Student: The target is a bacterial Rieske domain-containing protein: MKLLTEDATLVCAHELGLVGIVPTQSFVTVNGRRVLVETNPEQRPIVGCPNAGPAIKPCTSTLAVKHGYSSWIKIGGKRVCLDSVTGLTDGTPPGTVLYKVRQPGQLFVEER

The starting design is an 81-residue minibinder: RRLRLRYLERYRRRARRRGRRGALSLEAYFSPEKVRRFIARVRRAGVRVVRRPSPNRVVVEVVSSRDANAFFEAFFAVEAQ

Folding the sequences together gives this model.
Amino acid sequence: MKLLTEDATLVCAHELGLVGIVPTQSFVTVNGRRVLVETNPEQRPIVGCPNAGPAIKPCTSTLAVKHGYSSWIKIGGKRVCLDSVTGLTDGTPPGTVLYKVRQPGQLFVEER
Amino acid sequence: RRLRLRYLERYRRRARRRGRRGALSLEAYFSPEKVRRFIARVRRAGVRVVRRPSPNRVVVEVVSSRDANAFFEAFFAVEAQ
């Protein structure tokens, strides 16, 4: 599983909703890009989700990460994000729509 | 647990075919004292290319998984101090 950096692309399950990431640690970079850590994917805006209609709320924010924090790598006491990161969005149907990593931002450093 | 470098070998091969050098850099930011401790630790672990662009910044050029593991092991050790 690859570490995420600040230029990672996270998307809703509908593929077009882009998660707005703001990195929160400046202690470690990979090729000059900050490594993403615990809570960076959570409670973030999603822009461009096409799943909308009269009774359909599009994905507009990320909820808590369900999976994908490293169990051993921490930076500043916060677990590193891996490309297995996933959690629910606020989209319709509630409790069913996931977000995921499309691109990790770097392809070199992998946890095993 | 350990880190692995997967894509780096493919990237370096592609760069060499095009006459370029490929290098992955891992950077850490600490107080100047912690940078000194970090450098000592990565060098003891056998990391060959270590640069200090500023008093608070240390860069390791990674050519193998050993270098990546040494970087993070040193980081964890120094951060805890």

Where do they meet?

Tutor: Every structure and outcome here is computed, and none is measured in an experiment. The binder's first strand pairs with the target's backbone around Glu110, and its second with target Phe27, Thr29 and Asn31. Its first helix rests against target Phe108, while phenylalanines on its third helix cover a hydrophobic patch including target Val28, Ile73 and Ile75. Residues are the binder's unless marked as the target's.

Student: What happens with leucine 3 to methionine and tyrosine 7 to threonine?

Tutor: A large predicted loss. Leu3, on the first strand, nestles among target Trp72, Ile73, Val109 and Glu111, and Tyr7, on the first helix, meets target Phe108. The mutant has no reliable placement, so its contacts are unknown, but flexible methionine and small threonine may fit less snugly.

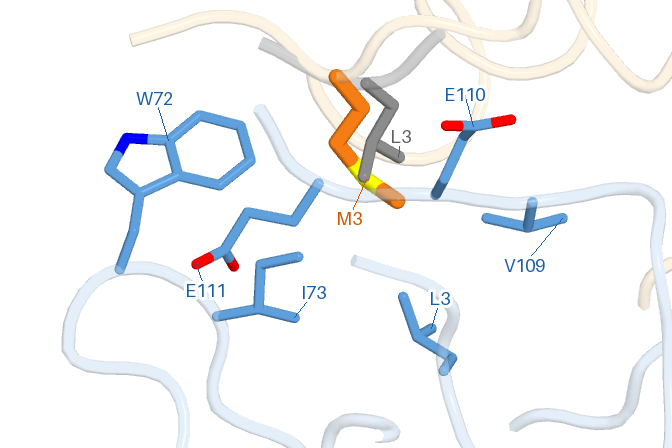
Leucine 3 to methionine near target Trp72, Ile73 and Val109, with the old side chain gray, the new one orange and target residues blue. Here and below, any dashes link polar atoms that lie close in one sampled model; the discussion ignores those that don't recur across predictions.

Student: And leucine 5 to glutamine with tyrosine 7 to phenylalanine?

Tutor: The predicted loss is large, with no dependable bound arrangement. Leu5 lies against target Val109, which probably suits polar glutamine poorly, though Tyr7's missing hydroxyl could also matter.

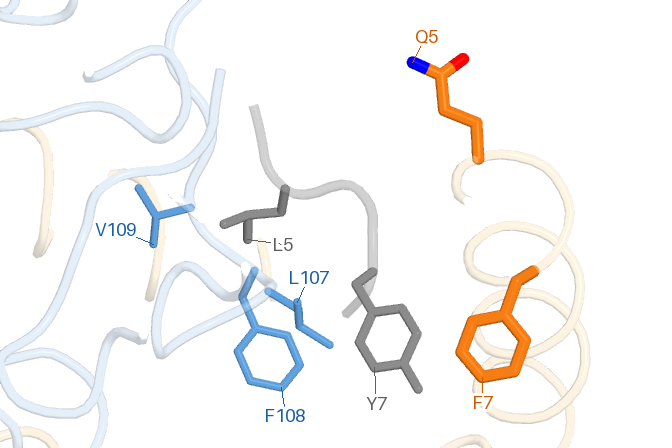
Leucine 5 to glutamine and tyrosine 7 to phenylalanine, overlaid on the earlier pose beside target Phe108 and Val109.

Student: Tyrosine 29 to phenylalanine and phenylalanine 72 to proline?

Tutor: These give a large predicted loss and an uncertain complex. Tyr29 pairs with target Phe27, and Phe72 covers target Val28 and Ile73. Proline removes that ring and may distort the third helix.

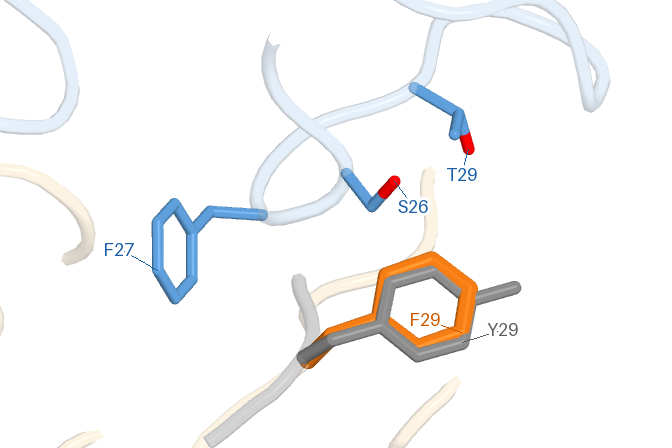
Tyrosine 29 to phenylalanine, overlaid on the earlier pose near target Phe27 and Thr29.

Student: What about arginine 4 to phenylalanine, leucine 5 to proline and glutamate 79 to glutamine?

Tutor: A large predicted loss, with no clear docking. Arg4 pairs its backbone with target Glu110, Leu5 meets target Val109, and Glu79 hydrogen-bonds to target Gly76's backbone. Proline, lacking a backbone hydrogen donor, plausibly disrupts the first strand.

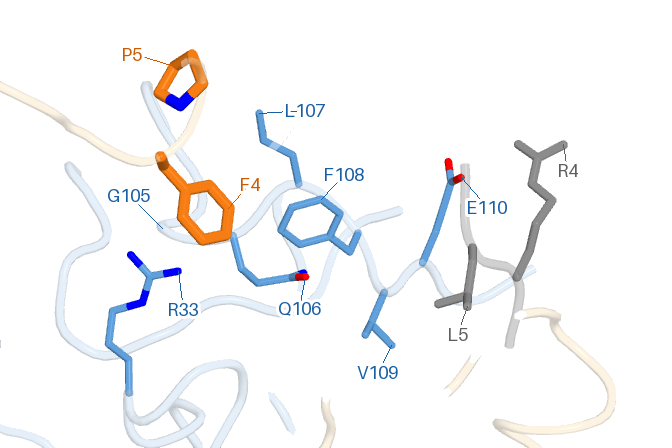
Arginine 4 to phenylalanine and leucine 5 to proline, overlaid on the earlier pose near target Val109 and Glu110.

Student: Serine 25 to asparagine and alanine 68 to valine?

Tutor: This is a predicted gain, and both swaps enter the best design so far. On the second strand, Asn25 keeps serine's backbone bonds to target Asn31 but drops its side-chain bond. On the third helix, Val68 grazes target Val109, where alanine has no steady contact. Leu5 now reaches target Phe108 and Leu24 target Val30, while Leu3 leaves target Val109. Better hydrophobic packing may be responsible, but neither swap can take the credit alone.

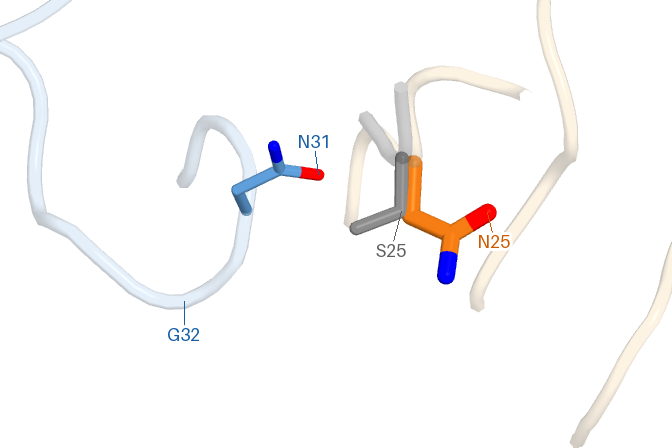
Serine 25 to asparagine beside target Asn31 and Gly32.

Student: From there, leucine 3 to arginine and arginine 4 to tyrosine?

Tutor: The mutant shows a large predicted loss and cannot be placed reliably. Position 3 gains a charge where leucine meets target Trp72 and Ile73, probably a poor match. Tyrosine also cannot make the salt bridge that Arg4 now forms with target Glu110.

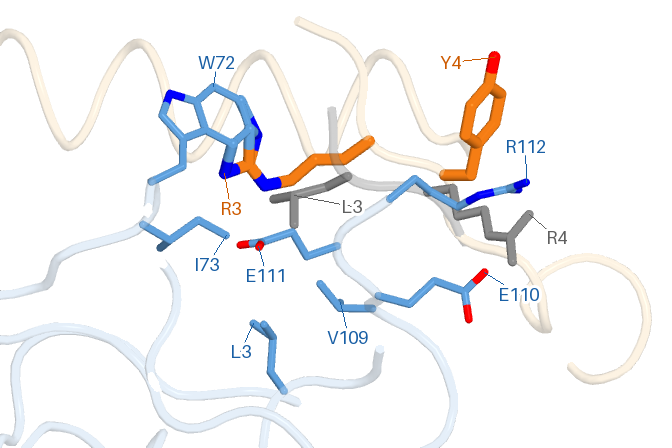
Leucine 3 to arginine and arginine 4 to tyrosine near target Trp72, Ile73, Glu110 and Arg112.

Student: Leucine 3 to valine, tyrosine 11 to isoleucine and glutamate 27 to leucine?

Tutor: Again a large predicted loss, with the new contacts unresolved. Valine may fall short of target Ile73, and isoleucine removes a ring from target Phe108. Glu27 pairs with target Thr29 through its backbone, so that contact doesn't explain any cost of leucine.

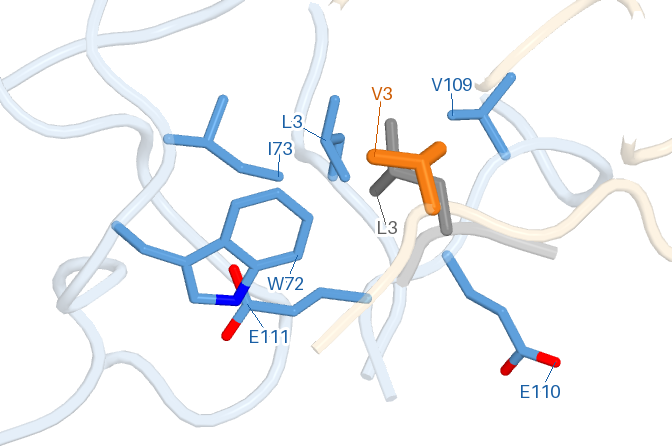
Leucine 3 to valine near target Trp72, Ile73 and Glu111.

Student: How do arginine 4 to glutamate and phenylalanine 71 to methionine fare?

Tutor: They bring a large predicted loss and no trustworthy complex. Glutamate could repel target Glu110, which arginine attracts, and methionine may cover target Val28 less well than the ring.

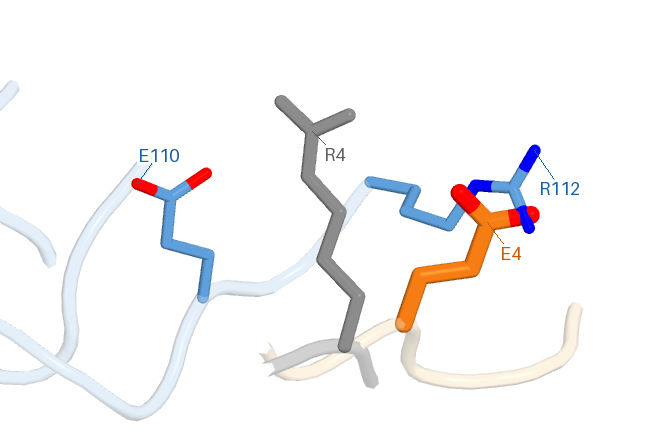
Arginine 4 to glutamate, overlaid on the earlier pose beside target Glu110 and Arg112.

Student: Arginine 1 to tryptophan and tyrosine 7 to valine?

Tutor: A large predicted loss, leaving the binder's position uncertain. Arg1, in the opening loop, hydrogen-bonds to target Ser71 and leans on target Trp72, where a rigid ring may fit badly. Tyr7 only brushes target Lys2, Leu107 and Phe108, but valine might unsettle its helix.

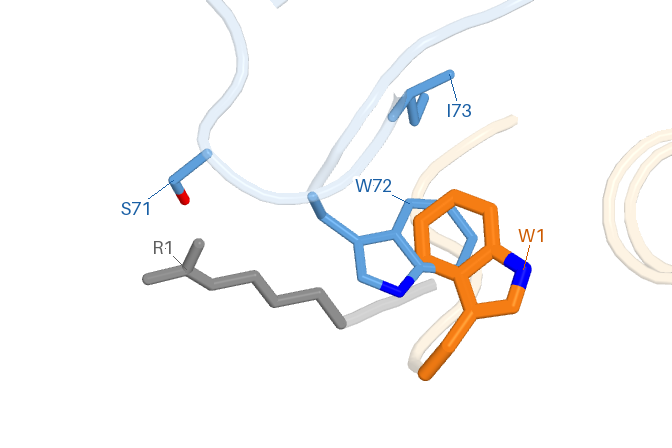
Arginine 1 to tryptophan, overlaid on the earlier pose near target Ser71 and Trp72.

Student: Glutamate 27 to serine, phenylalanine 75 to serine and glutamate 79 to lysine?

Tutor: The result is a large predicted loss, without a settled binding mode. Phe75 spans target Phe27, Val28 and Ile75, which small, polar serine probably cannot cover. The swaps facing target Thr29 and Gly76 may contribute.

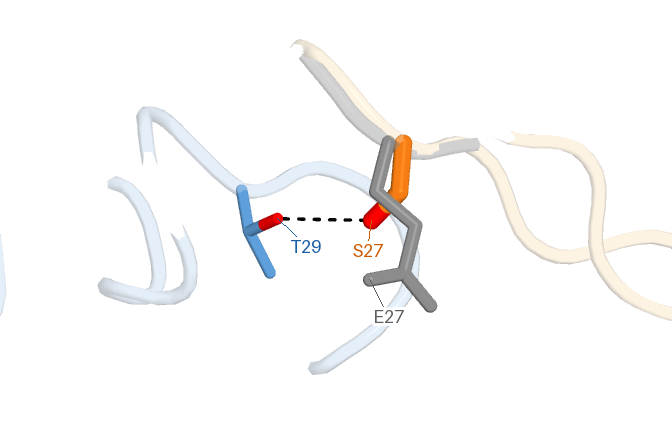
Glutamate 27 to serine beside target Thr29.

Student: Tyrosine 7 to phenylalanine and tyrosine 11 to methionine?

Tutor: That is a predicted loss. Met11 still lies against target Phe108, but Phe7 lacks tyrosine's light contacts. Arg4's salt bridge to target Glu110 and Leu5's contact with target Val109 also vanish, suggesting that the first helix helps position the neighboring strand.

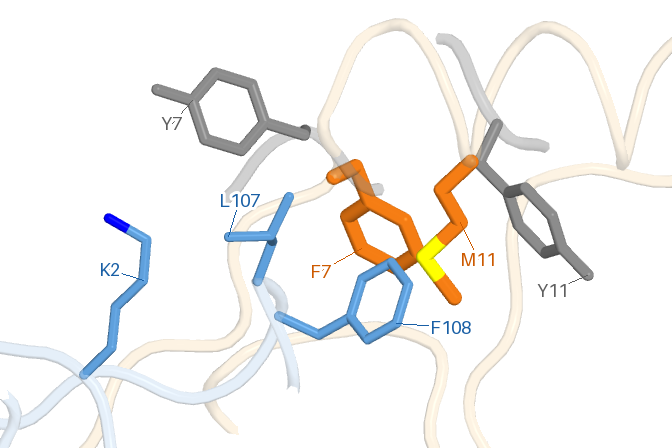
Tyrosine 7 to phenylalanine and tyrosine 11 to methionine near target Lys2, Leu107 and Phe108.

Student: Leucine 24 to arginine and glutamate 27 to threonine?

Tutor: A predicted loss follows. Arg24, on the second strand, keeps leucine's contact with target Phe108 but loses target Val30, and Leu5 leaves target Val109. Thr27 adds a hydrogen bond to target Thr29, apparently too little to compensate.

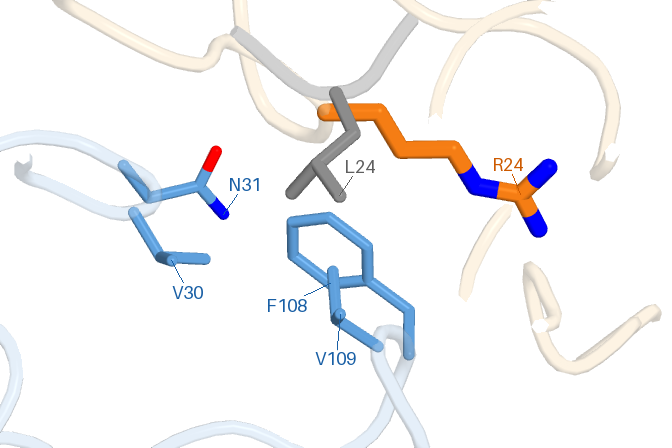
Leucine 24 to arginine near target Val30 and Phe108.

Student: Leucine 3 to tyrosine, glutamate 27 to leucine and phenylalanine 75 to aspartate?

Tutor: The predicted loss is large, and no convincing complex emerges. Tyrosine may crowd target Trp72 and Ile73, while aspartate brings charge to Phe75's hydrophobic site. Leucine's effect opposite target Thr29 cannot be separated out.

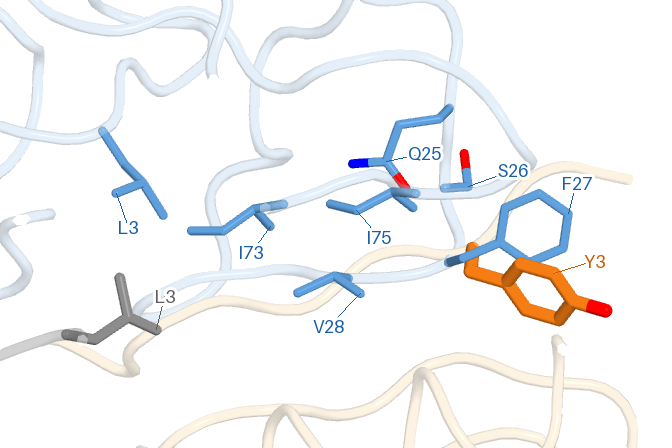
Leucine 3 to tyrosine, overlaid on the earlier pose with target Phe27, Val28, Ile73 and Ile75.

Student: What about arginine 4 to phenylalanine, glutamate 27 to aspartate and phenylalanine 76 to alanine?

Tutor: Together they yield a predicted gain, and all three join the best design so far. Phe4 rests against target Arg112 without arginine's like charge, perhaps relieving repulsion, and Asp27 keeps the backbone pairing with target Thr29. Yet position 4 loses its salt bridge and backbone bond to target Glu110, Arg6 loses its backbone bond to target Phe108, and Ala76 gives up target Trp72 and Ile73. The contacts explain this gain only partly.

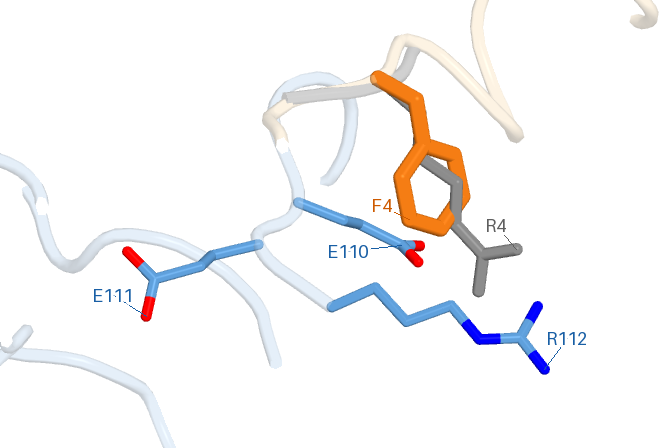
Arginine 4 to phenylalanine beside target Glu110 and Arg112.

Student: From there, leucine 8 to aspartate and leucine 26 to serine?

Tutor: A large predicted loss, with no reliable placement. Leu8, on the first helix, covers target Phe108, and Leu26, on the second strand, covers target Val30. Short polar replacements probably suit neither nonpolar surface.

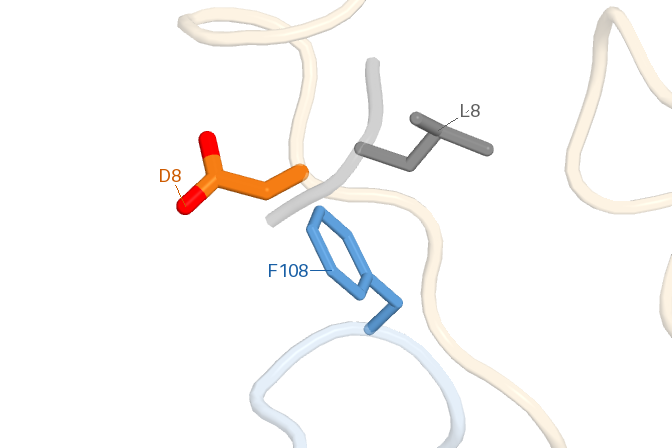
Leucine 8 to aspartate, overlaid on the earlier pose beside target Phe108.

Student: Arginine 1 to glutamate, aspartate 27 to leucine and glutamate 79 to lysine?

Tutor: This mutant takes a large predicted loss, and its interface is undetermined. The original residues meet target Trp72, Thr29 and Gly76, respectively. Glutamate may lie less well against the tryptophan ring, and lysine's side chain cannot accept a hydrogen bond as Glu79's can.

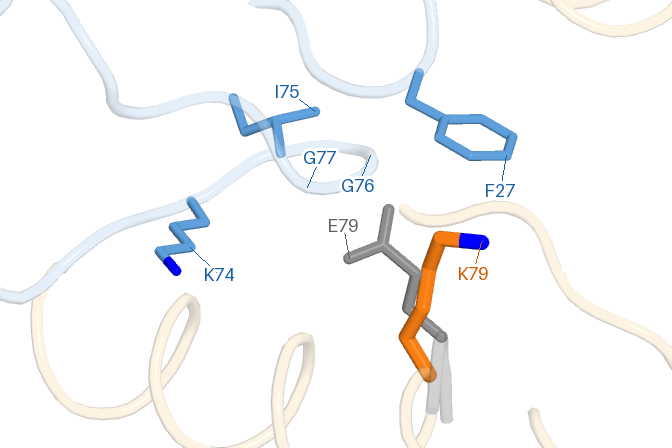
Glutamate 79 to lysine near target Lys74, Ile75 and Gly76.

Student: Tyrosine 7 to phenylalanine, asparagine 25 to serine and alanine 28 to valine?

Tutor: The outcome is a large predicted loss. Tyr7 sits against target Phe108, whereas Phe7 only skims it and target Glu110. Ser25 keeps the backbone bonds to target Asn31, position 28 still grazes target Phe27, and Leu3 regains target Val109. Such modest changes don't explain the size of the loss.

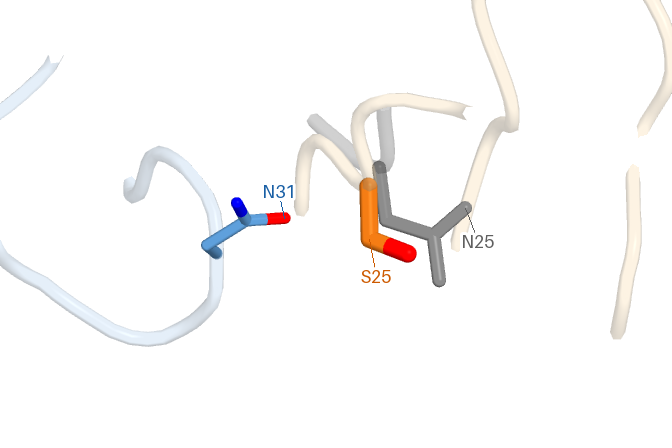
Asparagine 25 to serine beside target Asn31.

Student: Leucine 24 to phenylalanine and aspartate 27 to alanine?

Tutor: A large predicted loss, with the docking uncertain. Leu24 fits among target Val30, Asn31 and Phe108, where a ring may be too bulky, and alanine removes the acidic group opposite target Thr29.

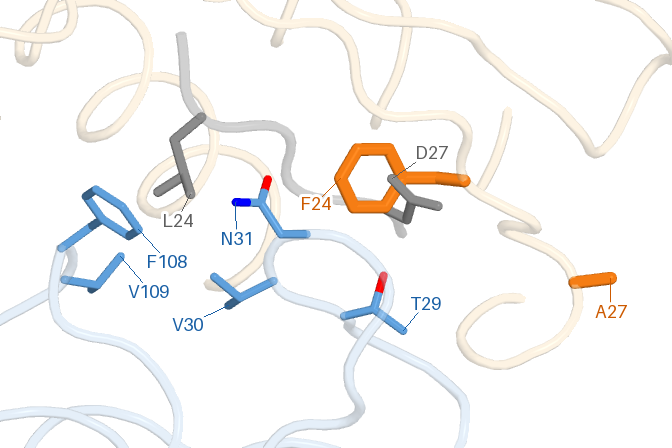
Leucine 24 to phenylalanine and aspartate 27 to alanine, overlaid on the earlier pose near target Thr29, Val30 and Phe108.

Student: Which design is best overall?

Tutor: The one carrying Phe4, Asn25, Asp27, Val68 and Ala76, a large predicted gain over the start with a confidently modelled interface: RRLFLRYLERYRRRARRRGRRGALNLDAYFSPEKVRRFIARVRRAGVRVVRRPSPNRVVVEVVSSRDVNAFFEAFAAVEAQ

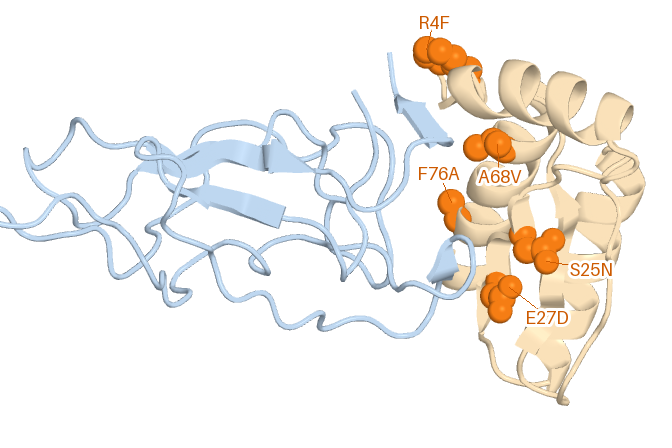
The final complex, with the target pale blue, the binder pale orange and side chains that differ from the start as orange spheres.

Student: So what does this target want from a binder?

Tutor: The predictions favor backbone pairing surrounded by hydrophobic packing. Asn25, Asp27 and Tyr29 pair with target Asn31, Thr29 and Phe27. Leucines at 3, 5, 8, 24 and 26, with Val68, cover target Ile73, Val109, Phe108 and Val30, while phenylalanines at 71, 72 and 75 surround target Val28. The ring at 76 appears dispensable.

Around that core, they favor Arg1 against target Trp72, Tyr7 against target Phe108, Glu79 by target Gly76 and an acidic residue at 27. Phenylalanine at 4 can suit target Arg112, though mutants combining an aromatic there with Pro5 or Arg3 fare badly.

They disfavor proline in the contacting strand or helix, polar or charged replacements in the hydrophobic patches, and reshaping Leu3 or Leu24. Since every mutant combines swaps, each single-position preference remains an inference.